# Reshaping an antibody Fv against the chaperone NapD

The target is the chaperone NapD from Halomonas, and the binder is an antibody Fv.

Target sequence: MSDQLLHIISFIVHARPEALKQTAEWITQHSIGEVMGEDAAGKLVVVAEHTDEQQLLALMDHVREQPGVIDAAFVYHEVVDALTADEPHVQEGEQ

Starting design: VH: QVQLQQPGAELVMPGASVKLSCKASGYTFTLYIMHWVKQRPGEGLEWIGEIFPIFDRINDNQKFKGKATLTVDKSSSTAYMQLSSLTSEDSAVYYCARADFGDSGDGYMDYWGQGTSVTVSS VL: DIQMTQSPSSLSASLGGKVTITCKASQDIYGFVAWYQHKPGKGPRLLIHYASKLAPGIPSRFSGSGSGRDYSFSISNLEPVDIATYYCLQFYRGWTFGAGTKLELK

Predicted structure:
Amino acid sequence: MSDQLLHIISFIVHARPEALKQTAEWITQHSIGEVMGEDAAGKLVVVAEHTDEQQLLALMDHVREQPGVIDAAFVYHEVVDALTADEPHVQEGEQ
Amino acid sequence: QVQLQQPGAELVMPGASVKLSCKASGYTFTLYIMHWVKQRPGEGLEWIGEIFPIFDRINDNQKFKGKATLTVDKSSSTAYMQLSSLTSEDSAVYYCARADFGDSGDGYMDYWGQGTSVTVSS
Amino acid sequence: DIQMTQSPSSLSASLGGKVTITCKASQDIYGFVAWYQHKPGKGPRLLIHYASKLAPGIPSRFSGSGSGRDYSFSISNLEPVDIATYYCLQFYRGWTFGAGTKLELK
Repeated sequence: MSDQLLHIISFIVHARPEALKQTAEWITQHSIGEVMGEDAAGKLVVVAEHTDEQQLLALMDHVREQPGVIDAAFVYHEVVDALTADEPHVQEGEQ
Repeated sequence: QVQLQQPGAELVMPGASVKLSCKASGYTFTLYIMHWVKQRPGEGLEWIGEIFPIFDRINDNQKFKGKATLTVDKSSSTAYMQLSSLTSEDSAVYYCARADFGDSGDGYMDYWGQGTSVTVSS
Repeated sequence: DIQMTQSPSSLSASLGGKVTITCKASQDIYGFVAWYQHKPGKGPRLLIHYASKLAPGIPSRFSGSGSGRDYSFSISNLEPVDIATYYCLQFYRGWTFGAGTKLELK
């Protein structure tokens, strides 16, 4: 059954510096998100994927609710076929 | 203190390629967008494209497709732009510029390099 | 694509005076405008972001305003160091610079 689409998002989390560590830990331990990078001044880059787009929107809302989080802002959203999905960031040269 | 270091000048022959560098310091290189901007003599600023280093994600101005190729070296915090098939129209100053993300995902350039002057011999 | 029409293309002003430069967008851009100062041999310098907010370290004699499609940038108490070319940038959808305004001494 190949009726599934895989949704992949990335987003930036802006948080108070003192909340950064606990926010990153919550994302990695208690959510579907993966922290790809962090800046001690209060920035995280988060990626998540799910076949249900609503789970991704819910992730961003839950992150916004974490103590010390100022905001979460989209970077990108991709949709791929779940059966043939390659890494969403593969560069194919001149395209 | 955020700094973007670019070589001052490049002399190149028509039909050749040149790879321009932009070495970043004073911030976490992979978490900010790097833009490239062109300025021909006596003309204004023209956006070429951007790269988000953590994902190697590129957005190009359609006008520069096939002309400009954006890459990064994360380990050296250096962004690169290769210009191919050079002509006199490519003689310009090329700037790198950093941006964060804004409310809509797009951000403004907040720090700029000093620019590299590329001269394609006629 | 969003176009930015910057006016005037050049202007002459007296030291100690005030100048105003405008940019008009081809559609509403909701305050997503930045203003830059550019001097020969240097990179552009951010002065104003989000239409009216002063960048860190920029003197308060620089100011910006506007909404919708119409945005203005002003320099008061002009100093010799303000002689430069000034650009607006829209960053609402993509990145489009205005054509620039060259500020010269009278």

Structures and effects on binding alike are computed here, not measured in any experiment. Residues are numbered sequentially along each chain shown.

## 1. D106K

What happens when heavy-chain Asp106, in CDR-H3, becomes lysine? The D106K variant is a better predicted binder than the starting design and becomes the parent sequence. Neither side chain holds a steady contact with the target, although the charge flips from negative to positive. The one recorded gain is elsewhere, where heavy-chain Phe52 now also packs against target Tyr76. The contacts leave most of the improvement unexplained.

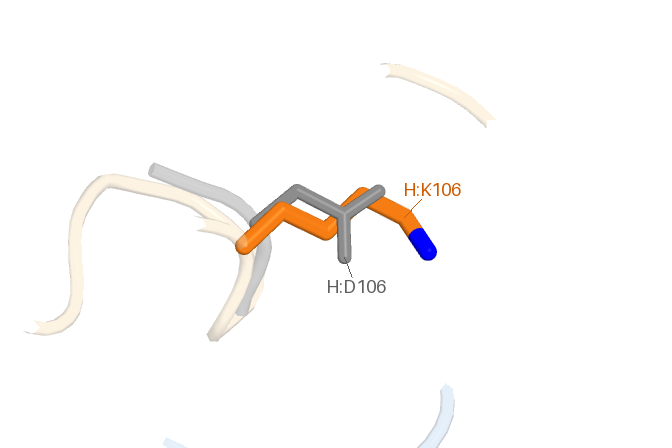
Heavy-chain D106K, with the old side chain in gray, the new one in orange and target residues in blue, though none lies close enough to be drawn. The close-ups each come from a single predicted structure, whose polar contacts are dashed; a bond that most other predictions lack is treated as absent in the text.

## 2. I54V/R57K/F101Y/K106D

Can three conservative heavy-chain substitutions, I54V and R57K in CDR-H2 and F101Y in CDR-H3, be combined with a return to aspartate, K106D? Together they are predicted to be very harmful, and the parent sequence stays. In the parent, Ile54 packs on target Met36 and Val45, Arg57 on Tyr76 and Val90, and Phe101 on Ile12 and Val75. The model finds no reliable placement for the variant, so its contacts can't be read, and the blame can't be divided among the four.

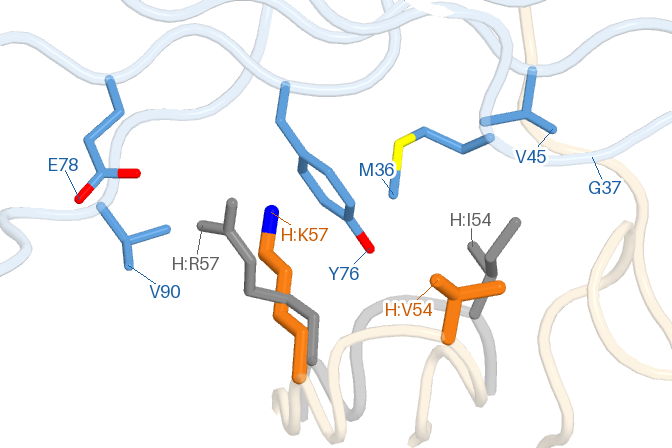
Heavy-chain R57K and I54V, laid onto the parent's pose, near target Met36, Gly37, Val45, Tyr76, Glu78 and Val90.

## 3. L31Q/Y32I/F52H/S104G

What if L31Q and Y32I in CDR-H1, F52H in CDR-H2 and S104G in CDR-H3 are made together in the heavy chain? This variant is expected to reduce affinity severely, so the parent sequence is kept. Leu31 had packed along target Gly37, Glu38, Asp39, Lys43 and Val45, while its backbone hydrogen-bonded to Lys43. Tyr32 had hydrogen-bonded to Asp39 and packed on Lys43, Phe52 had covered Val75 and Tyr76, and Ser104 had only grazed Gln95. The new pose is too uncertain to interpret. Putting polar side chains where Leu31 and Phe52 packed is a plausible cost, but the substitutions aren't separated.

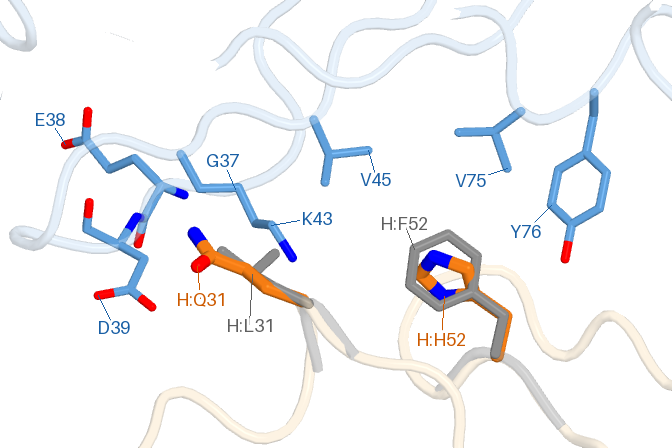
Heavy-chain L31Q and F52H, laid onto the parent's pose, near target Gly37, Glu38, Asp39, Lys43, Val45, Val75 and Tyr76.

## 4. R57T

Does heavy-chain position 57, in CDR-H2, need its arginine, or will threonine do? R57T is a poorer predicted binder, and the parent sequence stands. Arg57 lies over target Tyr76 and Val90. Threonine is much shorter and uncharged, so it probably can't cover the same surface, though the variant's own pose is too unsure to confirm this.

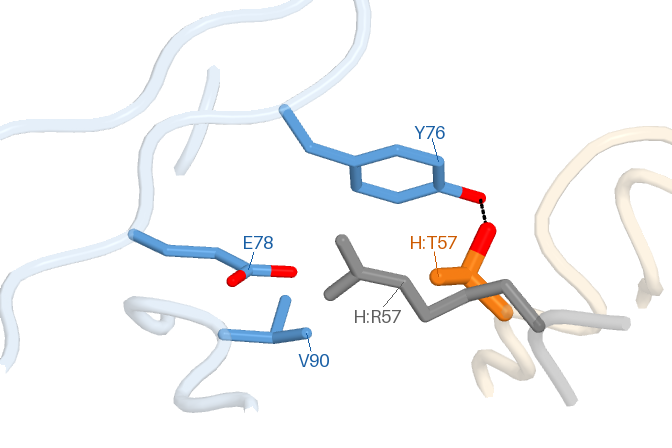
Heavy-chain R57T, near target Tyr76, Glu78 and Val90.

## 5. Y32K

How does lysine fare in place of heavy-chain Tyr32, in CDR-H1? Y32K is predicted to be very harmful and is not carried forward. The tyrosine hydrogen-bonds to target Asp39 and packs on Lys43. A lysine could be drawn to the first and repelled by the second, but no dependable pose emerges to show which matters, so the cause stays open.

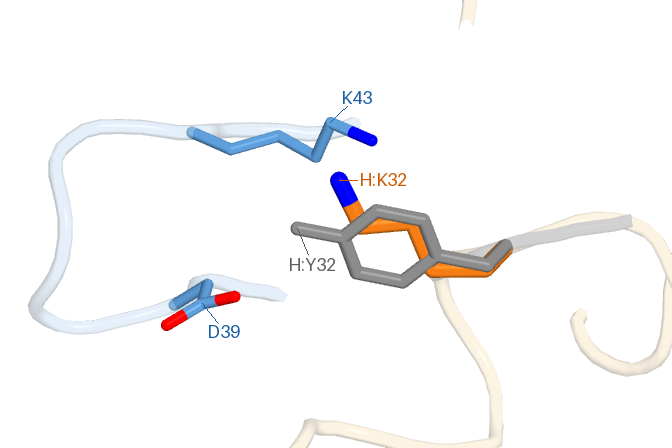
Heavy-chain Y32K, laid onto the parent's pose, near target Asp39 and Lys43.

## 6. L31M/Y32R

And if two CDR-H1 neighbors in the heavy chain change at once, L31M beside Y32R? The pair is expected to enhance affinity and becomes the new parent sequence. Met31 keeps the packing of Leu31 on target Gly37, Glu38, Asp39, Lys43 and Val45 and adds Leu44, though the backbone hydrogen bond to Lys43 goes. Arg32 trades the tyrosine's contacts for a salt bridge with Asp39. Opposite charges offer a likely reason, but not a full one, since lysine at 32 did badly before Met31 was present. The gain belongs to the pair.

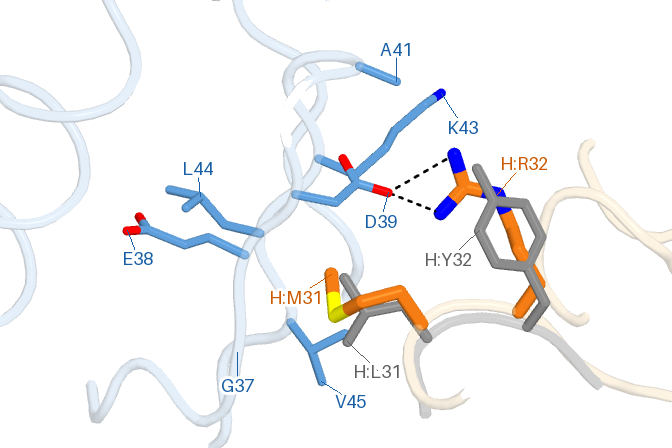
Heavy-chain L31M and Y32R, near target Gly37, Glu38, Asp39, Ala41, Lys43, Leu44 and Val45.

## 7. F55L

Is the large aromatic ring of heavy-chain Phe55, in CDR-H2, better than a leucine? F55L is predicted to be helpful, and it joins the parent sequence. Phe55 packs on target Ser10, Met36, Val45, Val47 and Tyr76, whereas Leu55 keeps only Met36, Val45 and Tyr76. Around it, heavy-chain Glu50 gains a hydrogen bond to Tyr76 and Phe52 adds packing on Val45. Perhaps the smaller side chain lets its neighbors fit more closely.

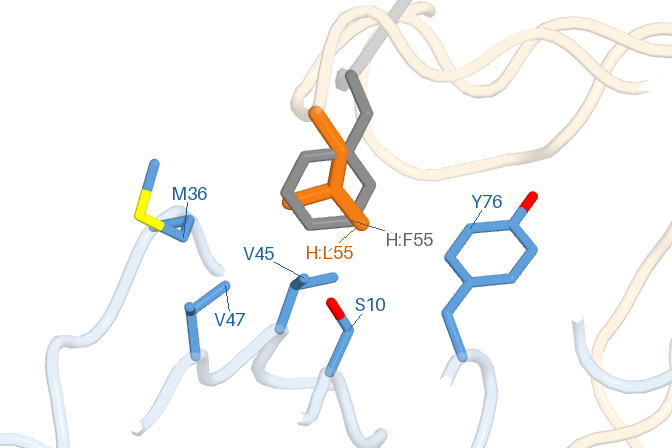
Heavy-chain F55L, near target Ser10, Met36, Val45, Val47 and Tyr76.

## 8. I54V/A99S/S104G/Y108E

What do I54V in CDR-H2 and A99S, S104G and Y108E in CDR-H3 do as a set in the heavy chain? This variant is a better predicted binder and becomes the parent sequence. Val54 keeps the packing of Ile54 on target Met36 and Val45. Residue 104 grazes Ala73 and Phe74 before and after, and positions 99 and 108 have no steady target contact either way. The gains lie elsewhere: heavy-chain Thr28 hydrogen-bonds to Asp39 and Asp100 forms a salt bridge with Lys43, although Arg32 now sits near that same lysine, like charge by like. Which substitution helps is unknown.

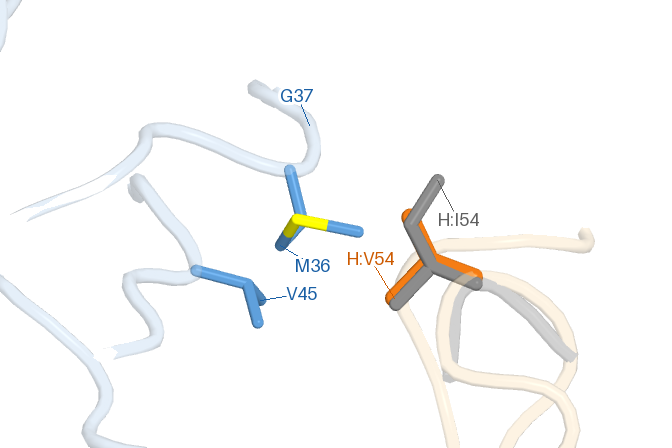
Heavy-chain I54V, near target Met36, Gly37 and Val45.

## 9. M31Q

Can glutamine, similar in length but polar, replace heavy-chain Met31 in CDR-H1? M31Q is predicted to be very harmful, leaving the parent sequence unchanged. Met31 packs across target Gly37, Glu38, Asp39, Lys43, Leu44 and Val45. The likely problem is a polar group in a site that favors greasy packing, but the variant has no trustworthy pose to check.

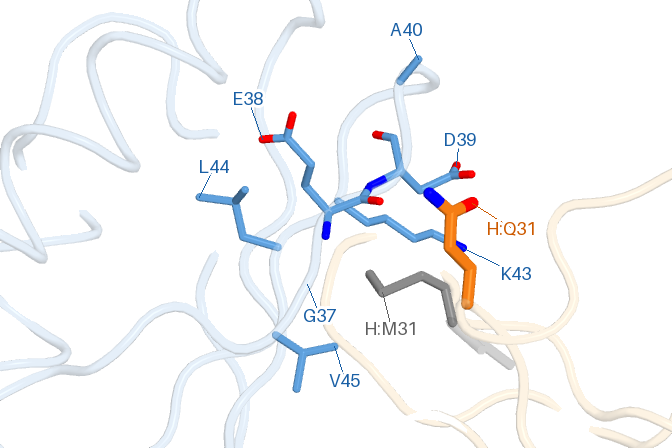
Heavy-chain M31Q, laid onto the parent's pose, near target Gly37, Glu38, Asp39, Ala40, Lys43, Leu44 and Val45.

## 10. R57L

Would a greasy leucine serve at heavy-chain position 57 in CDR-H2? R57L is expected to reduce affinity greatly, and the parent sequence is retained. Arg57 now packs on target Tyr76 and Glu78 and forms a salt bridge with Glu78. Leu57 still packs on Tyr76 but has no charge to offer the glutamate, which probably matters. Glu50, Phe52 and Leu55 of the heavy chain also lose their contacts with Tyr76.

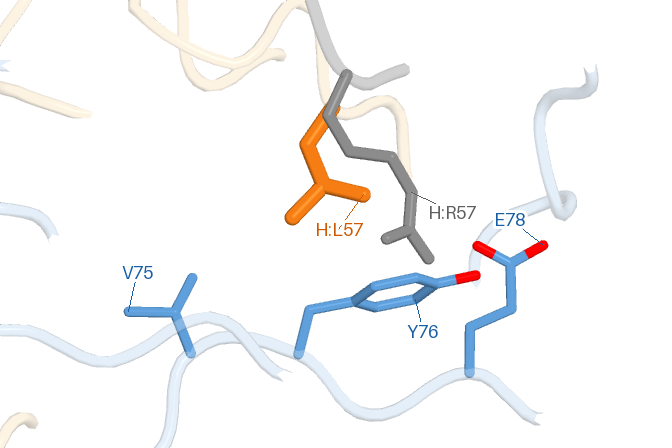
Heavy-chain R57L, near target Val75, Tyr76 and Glu78.

## 11. F101I

Is any bulky greasy residue enough at heavy-chain position 101, in CDR-H3? F101I is a far poorer predicted binder, so the parent sequence remains. Ile101 still packs on target Ile12 and Val75, as Phe101 does, but the backbone hydrogen bond to Lys43 is gone. Thr28 swaps its hydrogen bond to Asp39 for packing, while Lys106 gains contacts with Gln95 that don't compensate. Isoleucine lacks the phenylalanine's broad aromatic face, a plausible part of the loss.

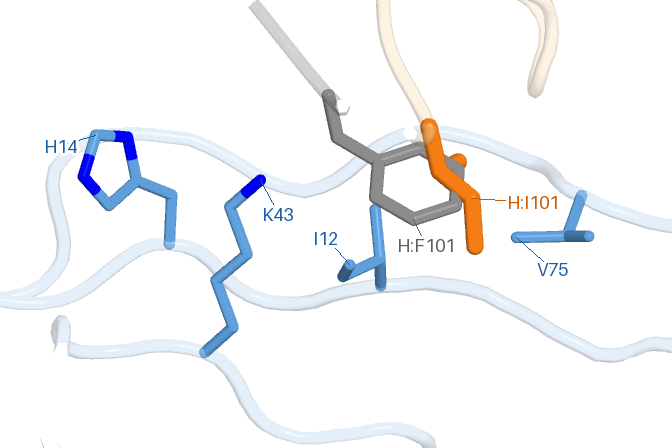
Heavy-chain F101I, near target Ile12, His14, Lys43 and Val75.

## 12. T28K/F101Y

What if position 101 stays aromatic, as F101Y, while T28K changes CDR-H1 of the heavy chain? The pair is predicted to be very harmful and is set aside. Lys28 hydrogen-bonds to the backbone of target Glu38, replacing the threonine's bond to Asp39. Tyr101 keeps Ile12 but loses Val75 and the backbone hydrogen bond to Lys43. The tyrosine's added polar group may suit this greasy patch poorly, though the two substitutions can't be told apart.

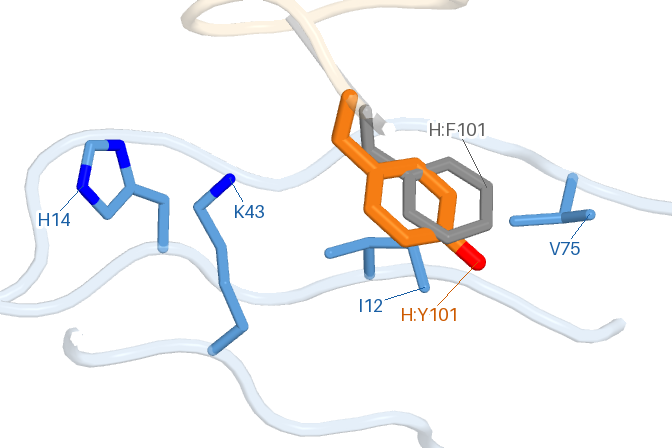
Heavy-chain F101Y, near target Ile12, His14, Lys43 and Val75.

## 13. M31L

With Arg32 in place, does heavy-chain position 31 prefer methionine or the original leucine? M31L is expected to reduce affinity, and the parent sequence keeps its methionine. Leu31 still packs on target Gly37, Glu38, Asp39 and Val45 but loses Lys43 and Leu44. The hydrogen bonds from Thr28 to Asp39 and from the Phe101 backbone to Lys43 also vanish. Methionine's longer, unbranched side chain probably reaches further.

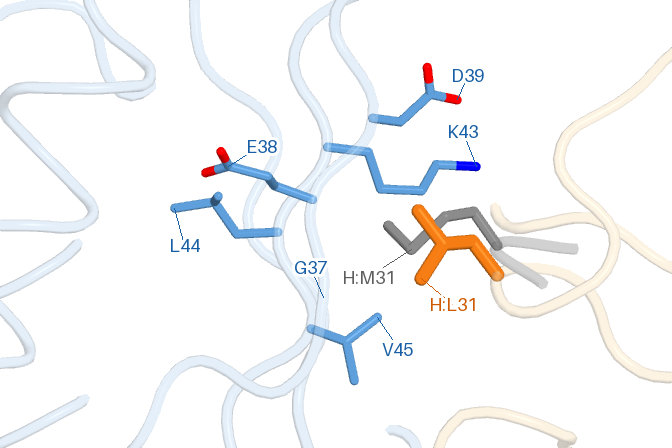
Heavy-chain M31L, near target Gly37, Glu38, Asp39, Lys43, Leu44 and Val45.

## 14. F52Y/L55V/R57I/D100R

How do F52Y, L55V and R57I in CDR-H2 combine with D100R in CDR-H3 of the heavy chain? The variant is a far poorer predicted binder, and the parent sequence holds. Before the change, Phe52 packs on target Val45, Val75 and Tyr76, Leu55 on Met36, Val45 and Tyr76, Arg57 pairs with Glu78, and Asp100 with Lys43. Removing or reversing charge at two salt bridges is a likely cost, but with no firm pose the shares remain unknown.

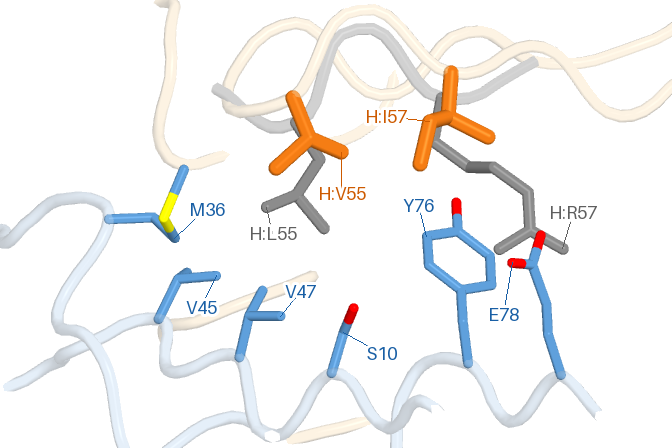
Heavy-chain L55V and R57I, laid onto the parent's pose, near target Ser10, Met36, Val45, Val47, Tyr76 and Glu78.

## 15. M31K

Can heavy-chain Met31, in CDR-H1, give way to a long, positively charged lysine? M31K is predicted to be very harmful, so the parent sequence is unchanged. The methionine packs on both greasy and charged target residues, Lys43 among them. Lysine would bring a like charge to that neighbor, a probable penalty, although the variant's pose is too doubtful to show it.

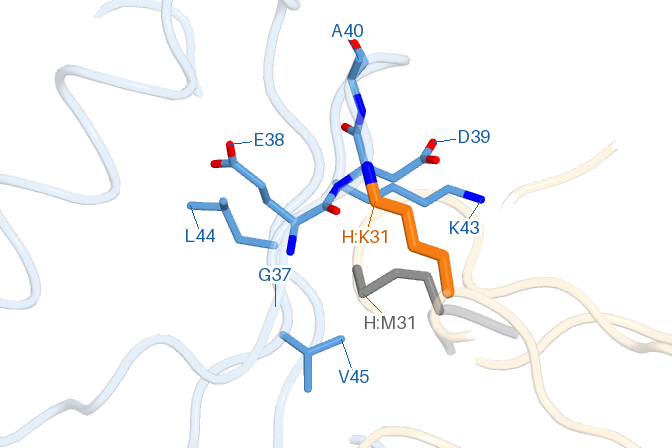
Heavy-chain M31K, laid onto the parent's pose, near target Gly37, Glu38, Asp39, Ala40, Lys43, Leu44 and Val45.

## What this target wants from a binder

The best design is the I54V/A99S/S104G/Y108E variant, which also carries D106K, L31M/Y32R and F55L. It is a far better predicted binder than the starting design.

Final design: VH: QVQLQQPGAELVMPGASVKLSCKASGYTFTMRIMHWVKQRPGEGLEWIGEIFPVLDRINDNQKFKGKATLTVDKSSSTAYMQLSSLTSEDSAVYYCARSDFGDGGKGEMDYWGQGTSVTVSS VL: DIQMTQSPSSLSASLGGKVTITCKASQDIYGFVAWYQHKPGKGPRLLIHYASKLAPGIPSRFSGSGSGRDYSFSISNLEPVDIATYYCLQFYRGWTFGAGTKLELK

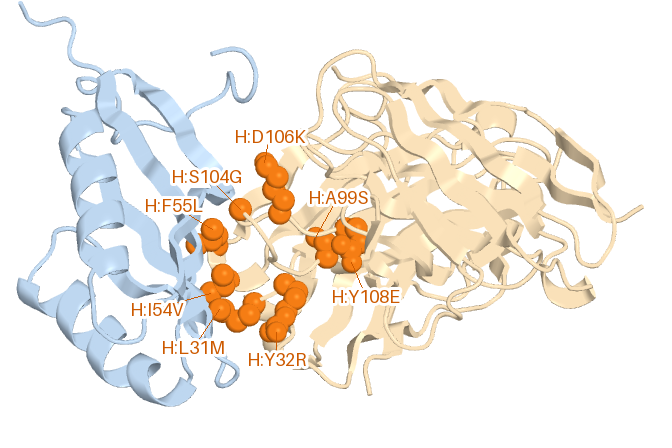
The whole final complex, with the target in pale blue, the binder in pale orange and the side chains that differ from the start as orange spheres.

The heavy chain carries the modelled interface. At position 31, the predictions favor a long, greasy, uncharged side chain: methionine beats leucine beside Arg32, while glutamine and lysine fare much worse. Position 32 does well with arginine facing target Asp39, but only tested alongside Met31, and lysine is no substitute in the earlier background.

Position 57 favors arginine, which can both pack on Tyr76 and pair with Glu78. Threonine and leucine each lose out alone, and lysine and isoleucine appear only in failing combinations. Position 101 favors phenylalanine against Ile12 and Val75: isoleucine fails alone, and tyrosine fails in two combinations.

At position 55, leucine is preferred to phenylalanine, while valine is untested alone. Position 54 accepts valine in one successful set, so a modest greasy side chain seems to be enough against Met36 and Val45. Phe52 and Asp100 look worth keeping, the first for packing and the second for its salt bridge with Lys43, but neither has been tested singly. Lysine at 106 is favored over aspartate for reasons the contacts don't show.

Overall, the predictions favor greasy packing on the strand residues, with charges placed opposite Asp39, Lys43 and Glu78. They advise against polar or charged replacements at position 31 and against giving up the arginine at 57.